A phenylalanine, set beside a tyrosine in a loop next to several strands, was the most distinctive residue of this site on the UPF0298 protein FRX51_05115. The structures and outcomes described here were all computed, and none was measured.

The target sequence: MFERQKRLGLLVYLYYNRDAKKLSQYGDKIYHSKKMRYLLLYVNAEGAEQILAEISQLNYVKTVLPSYFTDINQEFVGNLQE

The starting design, an 80-residue minibinder: SSDSISLEEFKELFIEAAKEYNLELSLKEKTVDKNFKILIKYMIKKRGKKAVKAFFKSLGGKHGKQTAHALPAELIAQLQ

Predicted structure:
Amino acid sequence: MFERQKRLGLLVYLYYNRDAKKLSQYGDKIYHSKKMRYLLLYVNAEGAEQILAEISQLNYVKTVLPSYFTDINQEFVGNLQE
Amino acid sequence: SSDSISLEEFKELFIEAAKEYNLELSLKEKTVDKNFKILIKYMIKKRGKKAVKAFFKSLGGKHGKQTAHALPAELIAQLQ
Repeated sequence: MFERQKRLGLLVYLYYNRDAKKLSQYGDKIYHSKKMRYLLLYVNAEGAEQILAEISQLNYVKTVLPSYFTDINQEFVGNLQE
Repeated sequence: SSDSISLEEFKELFIEAAKEYNLELSLKEKTVDKNFKILIKYMIKKRGKKAVKAFFKSLGGKHGKQTAHALPAELIAQLQ
């Protein structure tokens, strides 16, 4: 049984911007900062711990961290629209 | 004056800055970069340079600035 709502964000820090394309196999590339050399990647929450561990071992990845704002709510959206 | 900024307070400051300066909330790299610069100036105005510097350090030492730069993108991504 699938639960498609379970997504987690990962911040992937790169040595080189050209390696960002290699991360598409793990999830959705949401935002790539070329200046700061990081990629915001959304992955399925199921299996995210394993995906994070796999990404952290890639020789072209400097480090990977869970993103900080994984549970934005409707209150935040409403505040911006006011 | 050495009080650190929490992640919840950062979110509130981003909302305030976005309203104050009518920021475009998009994931275009130049826009993200511009919004980050405006946000940092706003945070310094509201909380002081020491608090902002401490906030960056709390986000992961040598990665703190990269992580701080990514936080607006994370918030904007939630709007998409």

The binder's fourth helix lay across the target's strands and reached that aromatic pair, Tyr68 and Phe69. Each candidate was made from the parent, the best design up to that point. Substituted residues are always the binder's, and the partners they touched are the target's.

The first candidate changed Phe14 to Leu, Glu29 to Asn and Leu71 to Phe. Phe14 had no lasting partner, Glu29 hydrogen-bonded to the backbone of Lys34 and Lys35, and Leu71 rested against Tyr68 and Phe69. The set was predicted to weaken binding greatly. No reliable complex emerged, so the cause could not be traced.

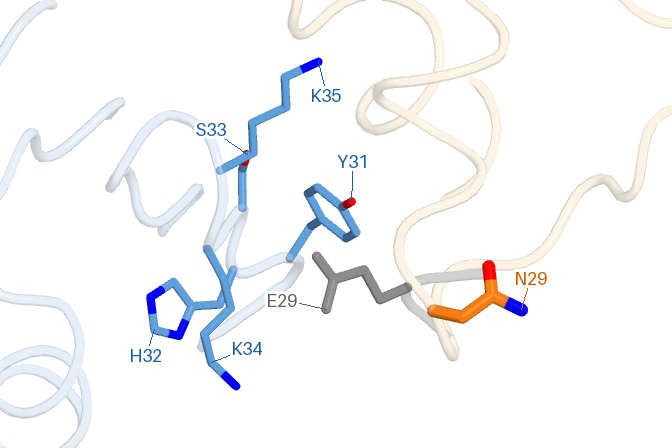
Glu29 to Asn near target Ser33, Lys34 and Lys35, with the old side chain gray, the new one orange and target residues blue. Here and below, any dashes link polar atoms that lie close in one sampled model; the discussion ignores those that don't recur across predictions.

Next came Gln66 to Asn, Glu74 to His and Leu75 to Phe, all in helix 4. Gln66 bonded to the backbone of Met36, Glu74 to that of Tyr68 and Phe69, and Leu75 touched Phe69 and Phe76. The modelled interface became weaker. The binder shifted, those backbone bonds disappeared, and Phe75 lost Phe76. His74 bonded to Tyr42, apparently too little compensation.

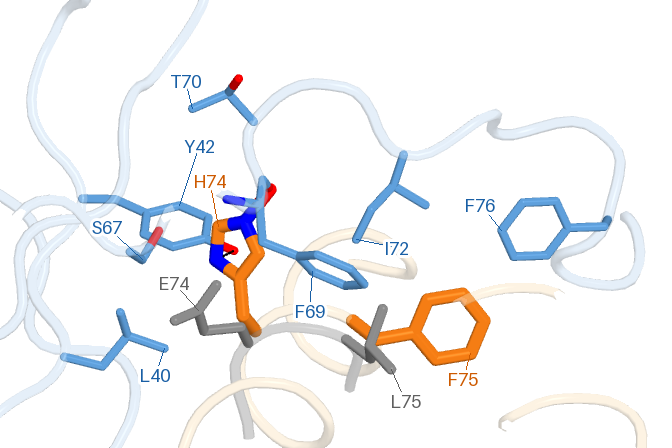
Glu74 to His and Leu75 to Phe near target Tyr42, Phe69 and Phe76.

Ser1 to Gly and His63 to Arg altered loop residues, the first free of the target and the second grazing Lys62. This candidate was expected to roughly equal the parent, which was retained. Arg63 only brushed Thr63, so little had changed at either position.

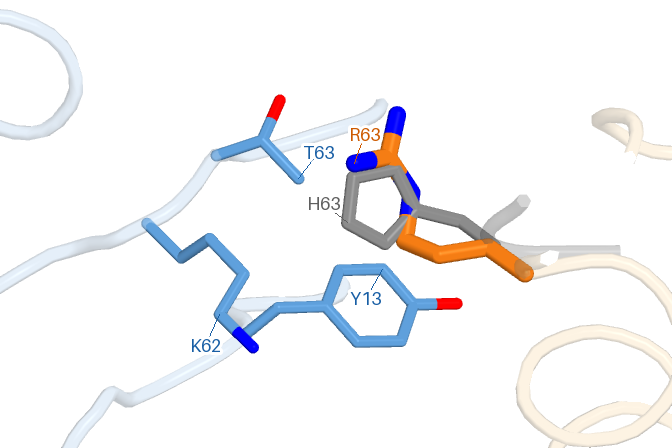
His63 to Arg near target Tyr13, Lys62 and Thr63.

His63 to Arg was then paired with Asn22 to Lys, at another loop position without a partner. The computed association was favored over the parent's, and both substitutions were carried forward. Arg63 now lay against target Thr63, and binder Glu74 gained contact with Tyr68. Since Lys22 touched nothing and Arg63 had not helped before, the contacts left the gain largely unexplained.

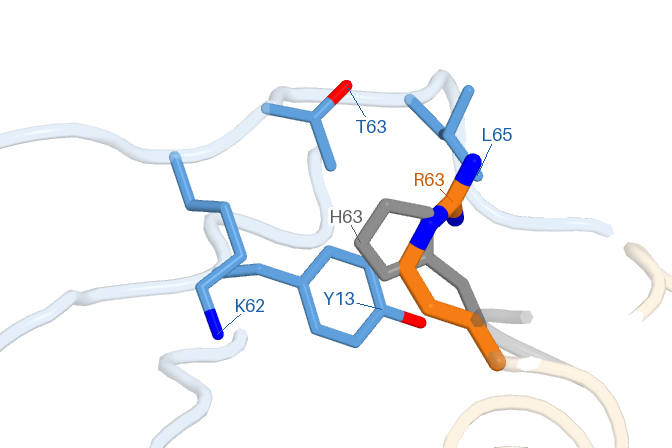
His63 to Arg near target Tyr13, Thr63 and Leu65.

Ala73 to Asn and Leu79 to Ile replaced helix 4 residues touching, respectively, Tyr31 and the Val77 and Leu80 pair. Together they weakened predicted binding. Both kept their partners, and Asn73 added a bond to Tyr38, but binder Glu29 lost its packing against Ser33 and Lys34, perhaps reflecting a less snug fit.

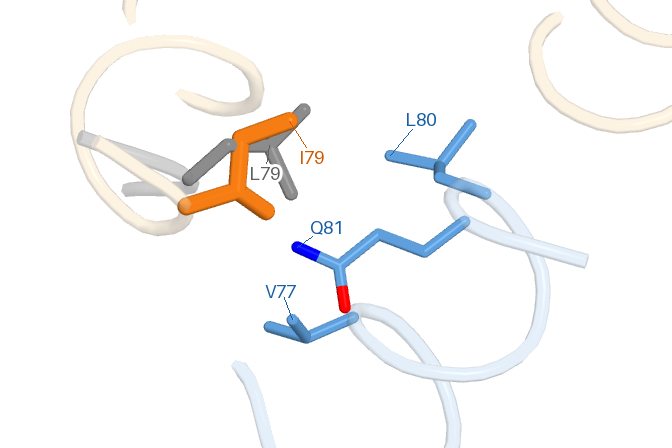
Leu79 to Ile near target Val77, Leu80 and Gln81.

Another candidate combined Ala70 to Ser with Glu74 to His. Ala70 sat against Leu11 and Tyr38, while Glu74 held the backbone of Tyr68 and Phe69. The computed interface became much weaker. His74 bonded to Tyr42, Ser67 and Phe69 but released Tyr68, and Ser70 kept the alanine's neighbors. A hydroxyl beside greasy Leu11 may have been costly, as may the loss of the acid.

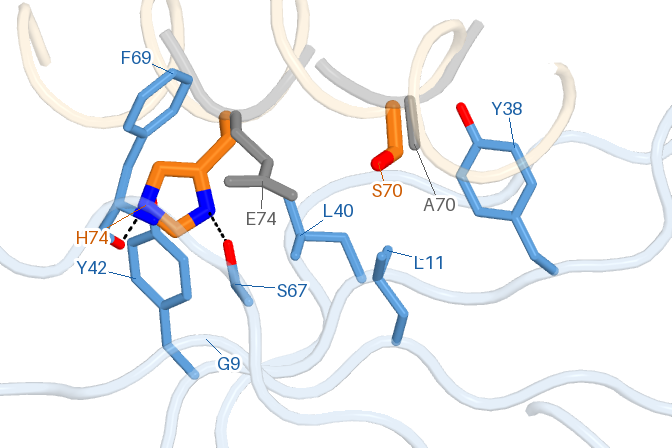
Glu74 to His and Ala70 to Ser near target Leu11, Tyr38, Tyr42 and Ser67.

Leu27 to Tyr, Leu75 to Met and Ala77 to Ser followed. Leu27 met Tyr31 from a loop, Leu75 touched Phe69, Ile72 and Phe76, and Ala77 skimmed the strands. The variant was expected to fall far short of the parent. Tyr27 added Ile30 and Ser77 bonded to Tyr42, but Met75 lost Phe76 and binder Glu74 lost its bond to Phe69, suggesting a looser grip on the aromatic loop.

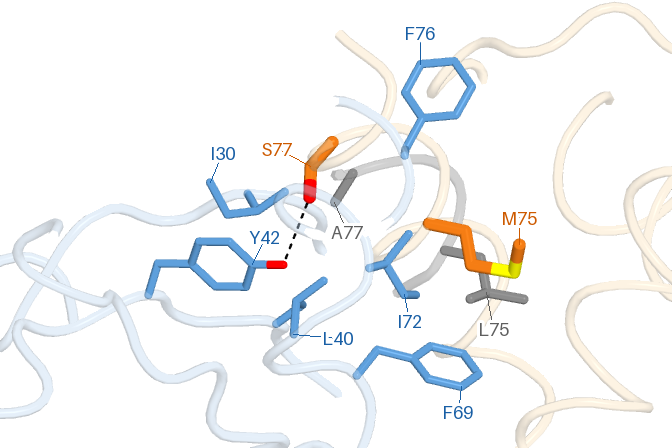
Leu75 to Met and Ala77 to Ser near target Tyr42, Phe69 and Phe76.

Leu7 to Ile, Gln66 to Glu and Leu71 to Tyr involved both leucines contacting Tyr68 and Phe69, plus the glutamine lying against Tyr13 and Met36. The modelled association was strongly disfavored. Ile7 and Tyr71 both lost Tyr68, and Glu66 lost the bond to Met36, probably because a carboxylate cannot donate to a backbone carbonyl as an amide can.

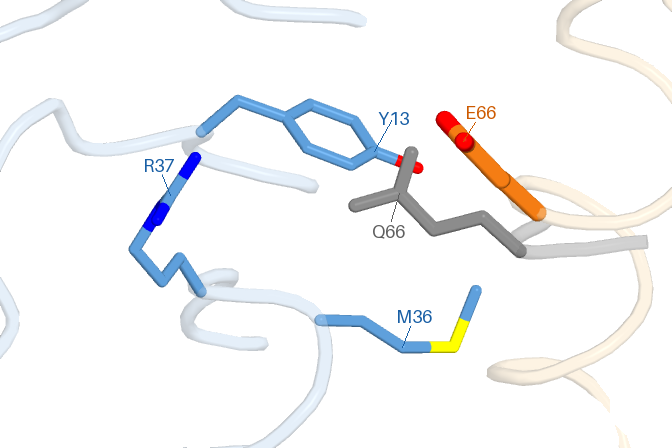
Gln66 to Glu near target Tyr13, Met36 and Arg37.

Leu71 to Tyr, again at the aromatic pair, was also tried with Ala17 to Phe and Glu24 to Asp, neither at a steady contact. This was predicted to weaken binding sharply, and no dependable pose was found. Rings at position 71 may have been too bulky, though Phe17 could also have crowded the binder's fold.

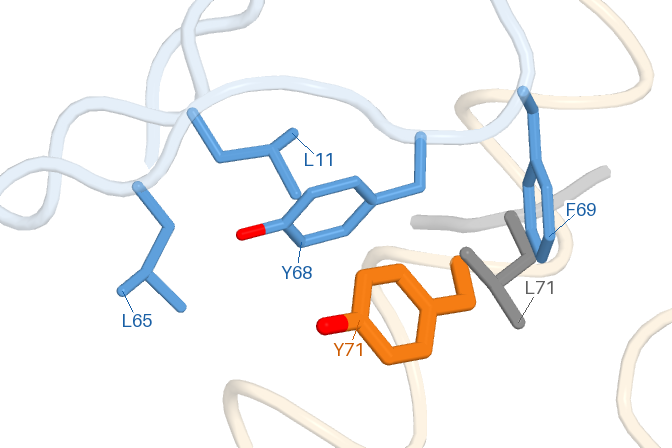
Leu71 to Tyr near target Leu11, Leu65, Tyr68 and Phe69.

Lys11 to Arg and Lys19 to Ser, in helix 1, accompanied Glu74 to Gln. Lys11 lay along Phe69 and Phe76, Lys19 touched Asn79, and Glu74 bonded to the loop backbone. The predicted interface became weaker. Arg11 lost Phe76, Ser19 made no contact, and Gln74 traded the Phe69 bond for one to Ser67. Reduced helix 1 packing and the missing charge were both plausible causes.

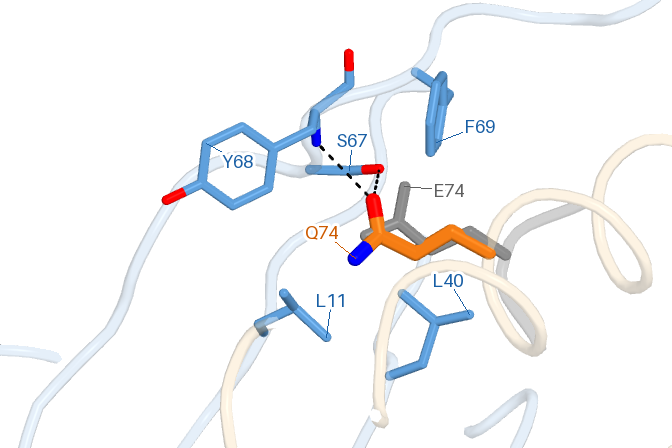
Glu74 to Gln near target Ser67, Tyr68 and Phe69.

Then came Ile15 to Leu, Arg63 to Tyr and His69 to Glu. Ile15 touched Phe76, Asn79 and Leu80, Arg63 met Thr63, and His69 lay against Met36 and Tyr38, bonding to the latter. The candidate was expected to trail the parent. Leu15 disengaged, Tyr63 hardly reached Thr63, and Glu69 kept only Met36. Histidine's ring probably suited Tyr38 better, offering both a flat surface and polar atoms.

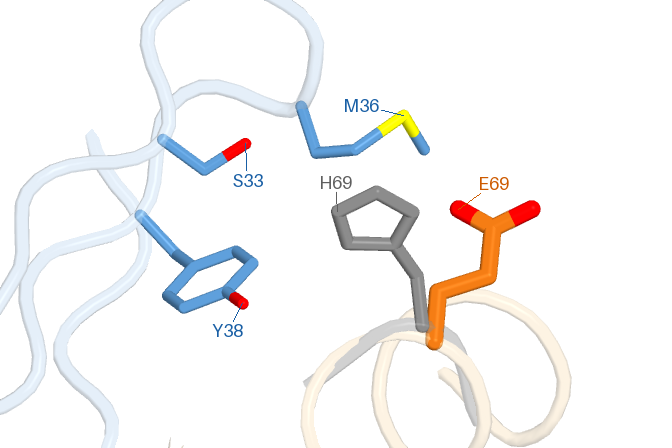
His69 to Glu near target Ser33, Met36 and Tyr38.

Leu25 to Met, Leu71 to Glu and Gln78 to Lys replaced a loop contact with Leu80, the leucine at the aromatic pair, and an amide bonded to the backbone of Phe69 and Ile72. The computed association was heavily disfavored, with no trustworthy pose. Burying a charge against the aromatic rings was one likely penalty.

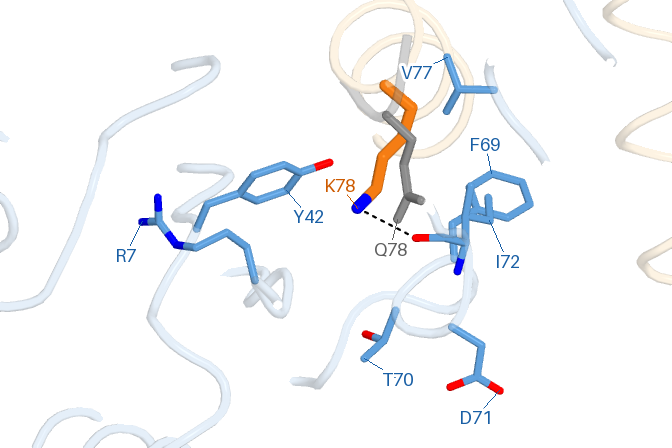
Gln78 to Lys near target Phe69, Thr70 and Ile72.

Lys65 to Tyr, Pro72 to Gln and Glu74 to Asp all fell in helix 4. Lys65 grazed Met36, Pro72 had no partner, and Glu74 still held the loop backbone. The trio was predicted to strengthen binding greatly and became the parent. Tyr65 settled against Met36, while Asp74 gave up the backbone bonds, touched Leu40 and bonded to Tyr42, Ser67 and Thr70. The shorter acid seemed well matched to those hydroxyls. Gln72 made no contact, but removing a proline may have steadied the helix.

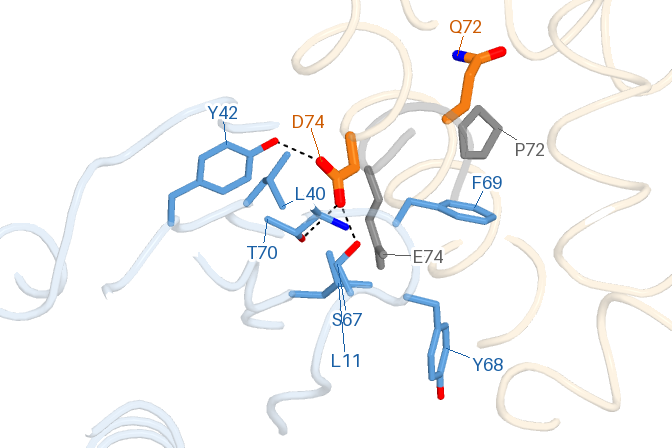
Glu74 to Asp and Pro72 to Gln near target Leu40, Tyr42, Ser67 and Thr70.

On this parent, Leu27 to Ile, Thr67 to Phe and Asp74 to Val replaced a Tyr31 contact, a hydrogen bond to Tyr13 and the new polar network. The modelled interface became far weaker. Ile27 kept Tyr31, Phe67 met Tyr13 and Leu65, and Val74 touched Leu11, Leu40, Ser67 and Phe69. The added nonpolar contact apparently could not repay the lost hydrogen bonds.

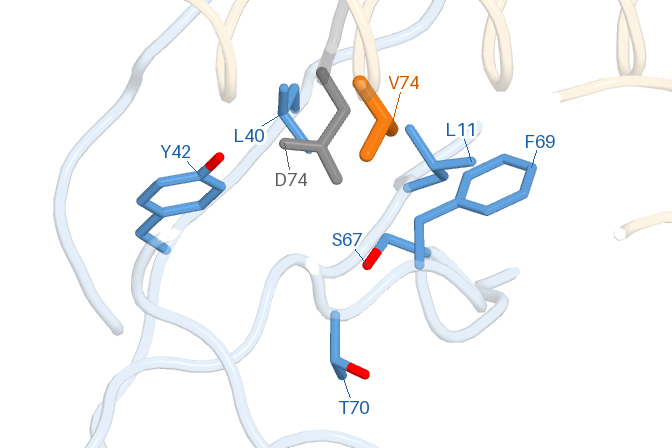
Asp74 to Val near target Leu40, Tyr42, Ser67 and Thr70.

Asp33 to Val, in helix 2, was paired with Leu75 to Phe. Asp33 just reached Lys35, and Leu75 rested on Phe69. The variant was expected to fall well below the parent. Phe75 had no stable contact, suggesting a poor fit for the ring, while Val33 still grazed Lys35 but offered it no complementary charge.

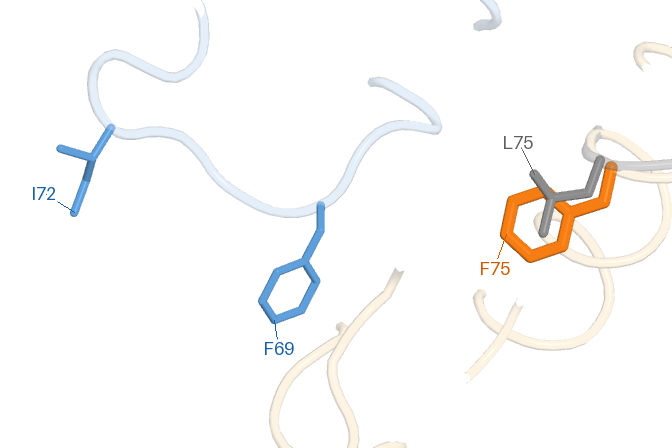
Leu75 to Phe near target Phe69 and Ile72.

Arg63 to Ile and Tyr65 to Lys changed residues touching, respectively, Tyr13 and Thr63, and Met36. The predicted association was about on par with the parent's, and neither was adopted. Ile63 kept only Tyr13, and Lys65 lost Met36. This hinted that the earlier large gain owed more to Asp74 or Gln72 than to Tyr65.

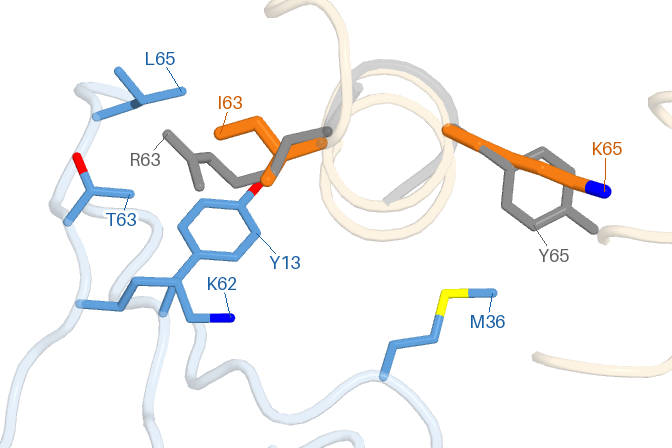
Arg63 to Ile and Tyr65 to Lys near target Tyr13, Met36 and Thr63.

The best design therefore carried Lys22, Arg63, Tyr65, Gln72 and Asp74. It had a confidently modelled interface and was predicted to bind far better than the start.

Its sequence: SSDSISLEEFKELFIEAAKEYKLELSLKEKTVDKNFKILIKYMIKKRGKKAVKAFFKSLGGKRGYQTAHALQADLIAQLQ

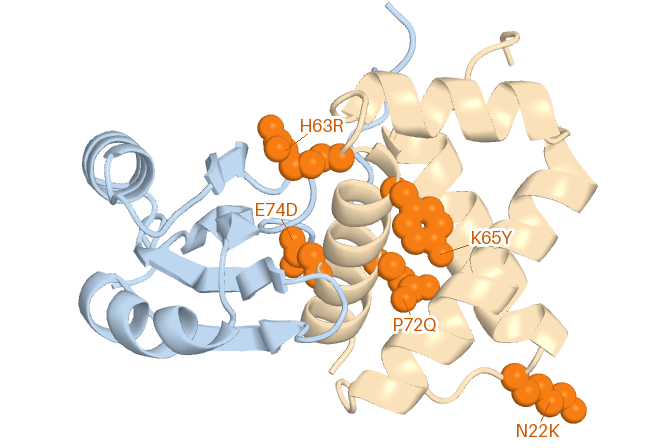
The final complex, with the target pale blue, the binder pale orange and side chains that differ from the start as orange spheres.

Because substitutions always came in groups, preferences at single positions remained inferences. The predictions favored leucines at binder positions 7, 71 and 75 around target Tyr68 and Phe69, and a short acid at 74 facing the hydroxyls of Tyr42, Ser67 and Thr70. Along the strands they favored a small Ala70 against Leu11, His69 against Tyr38, and Thr67 bonded to Tyr13, with Glu29, Gln66 and Gln78 holding the target's backbone. Positions 63 and 65 appeared tolerant. The choices to avoid, by these predictions, were rings or an acid at 71, Phe or Met at 75, His, Gln or Val at 74, and trading established hydrogen bonds for nonpolar bulk.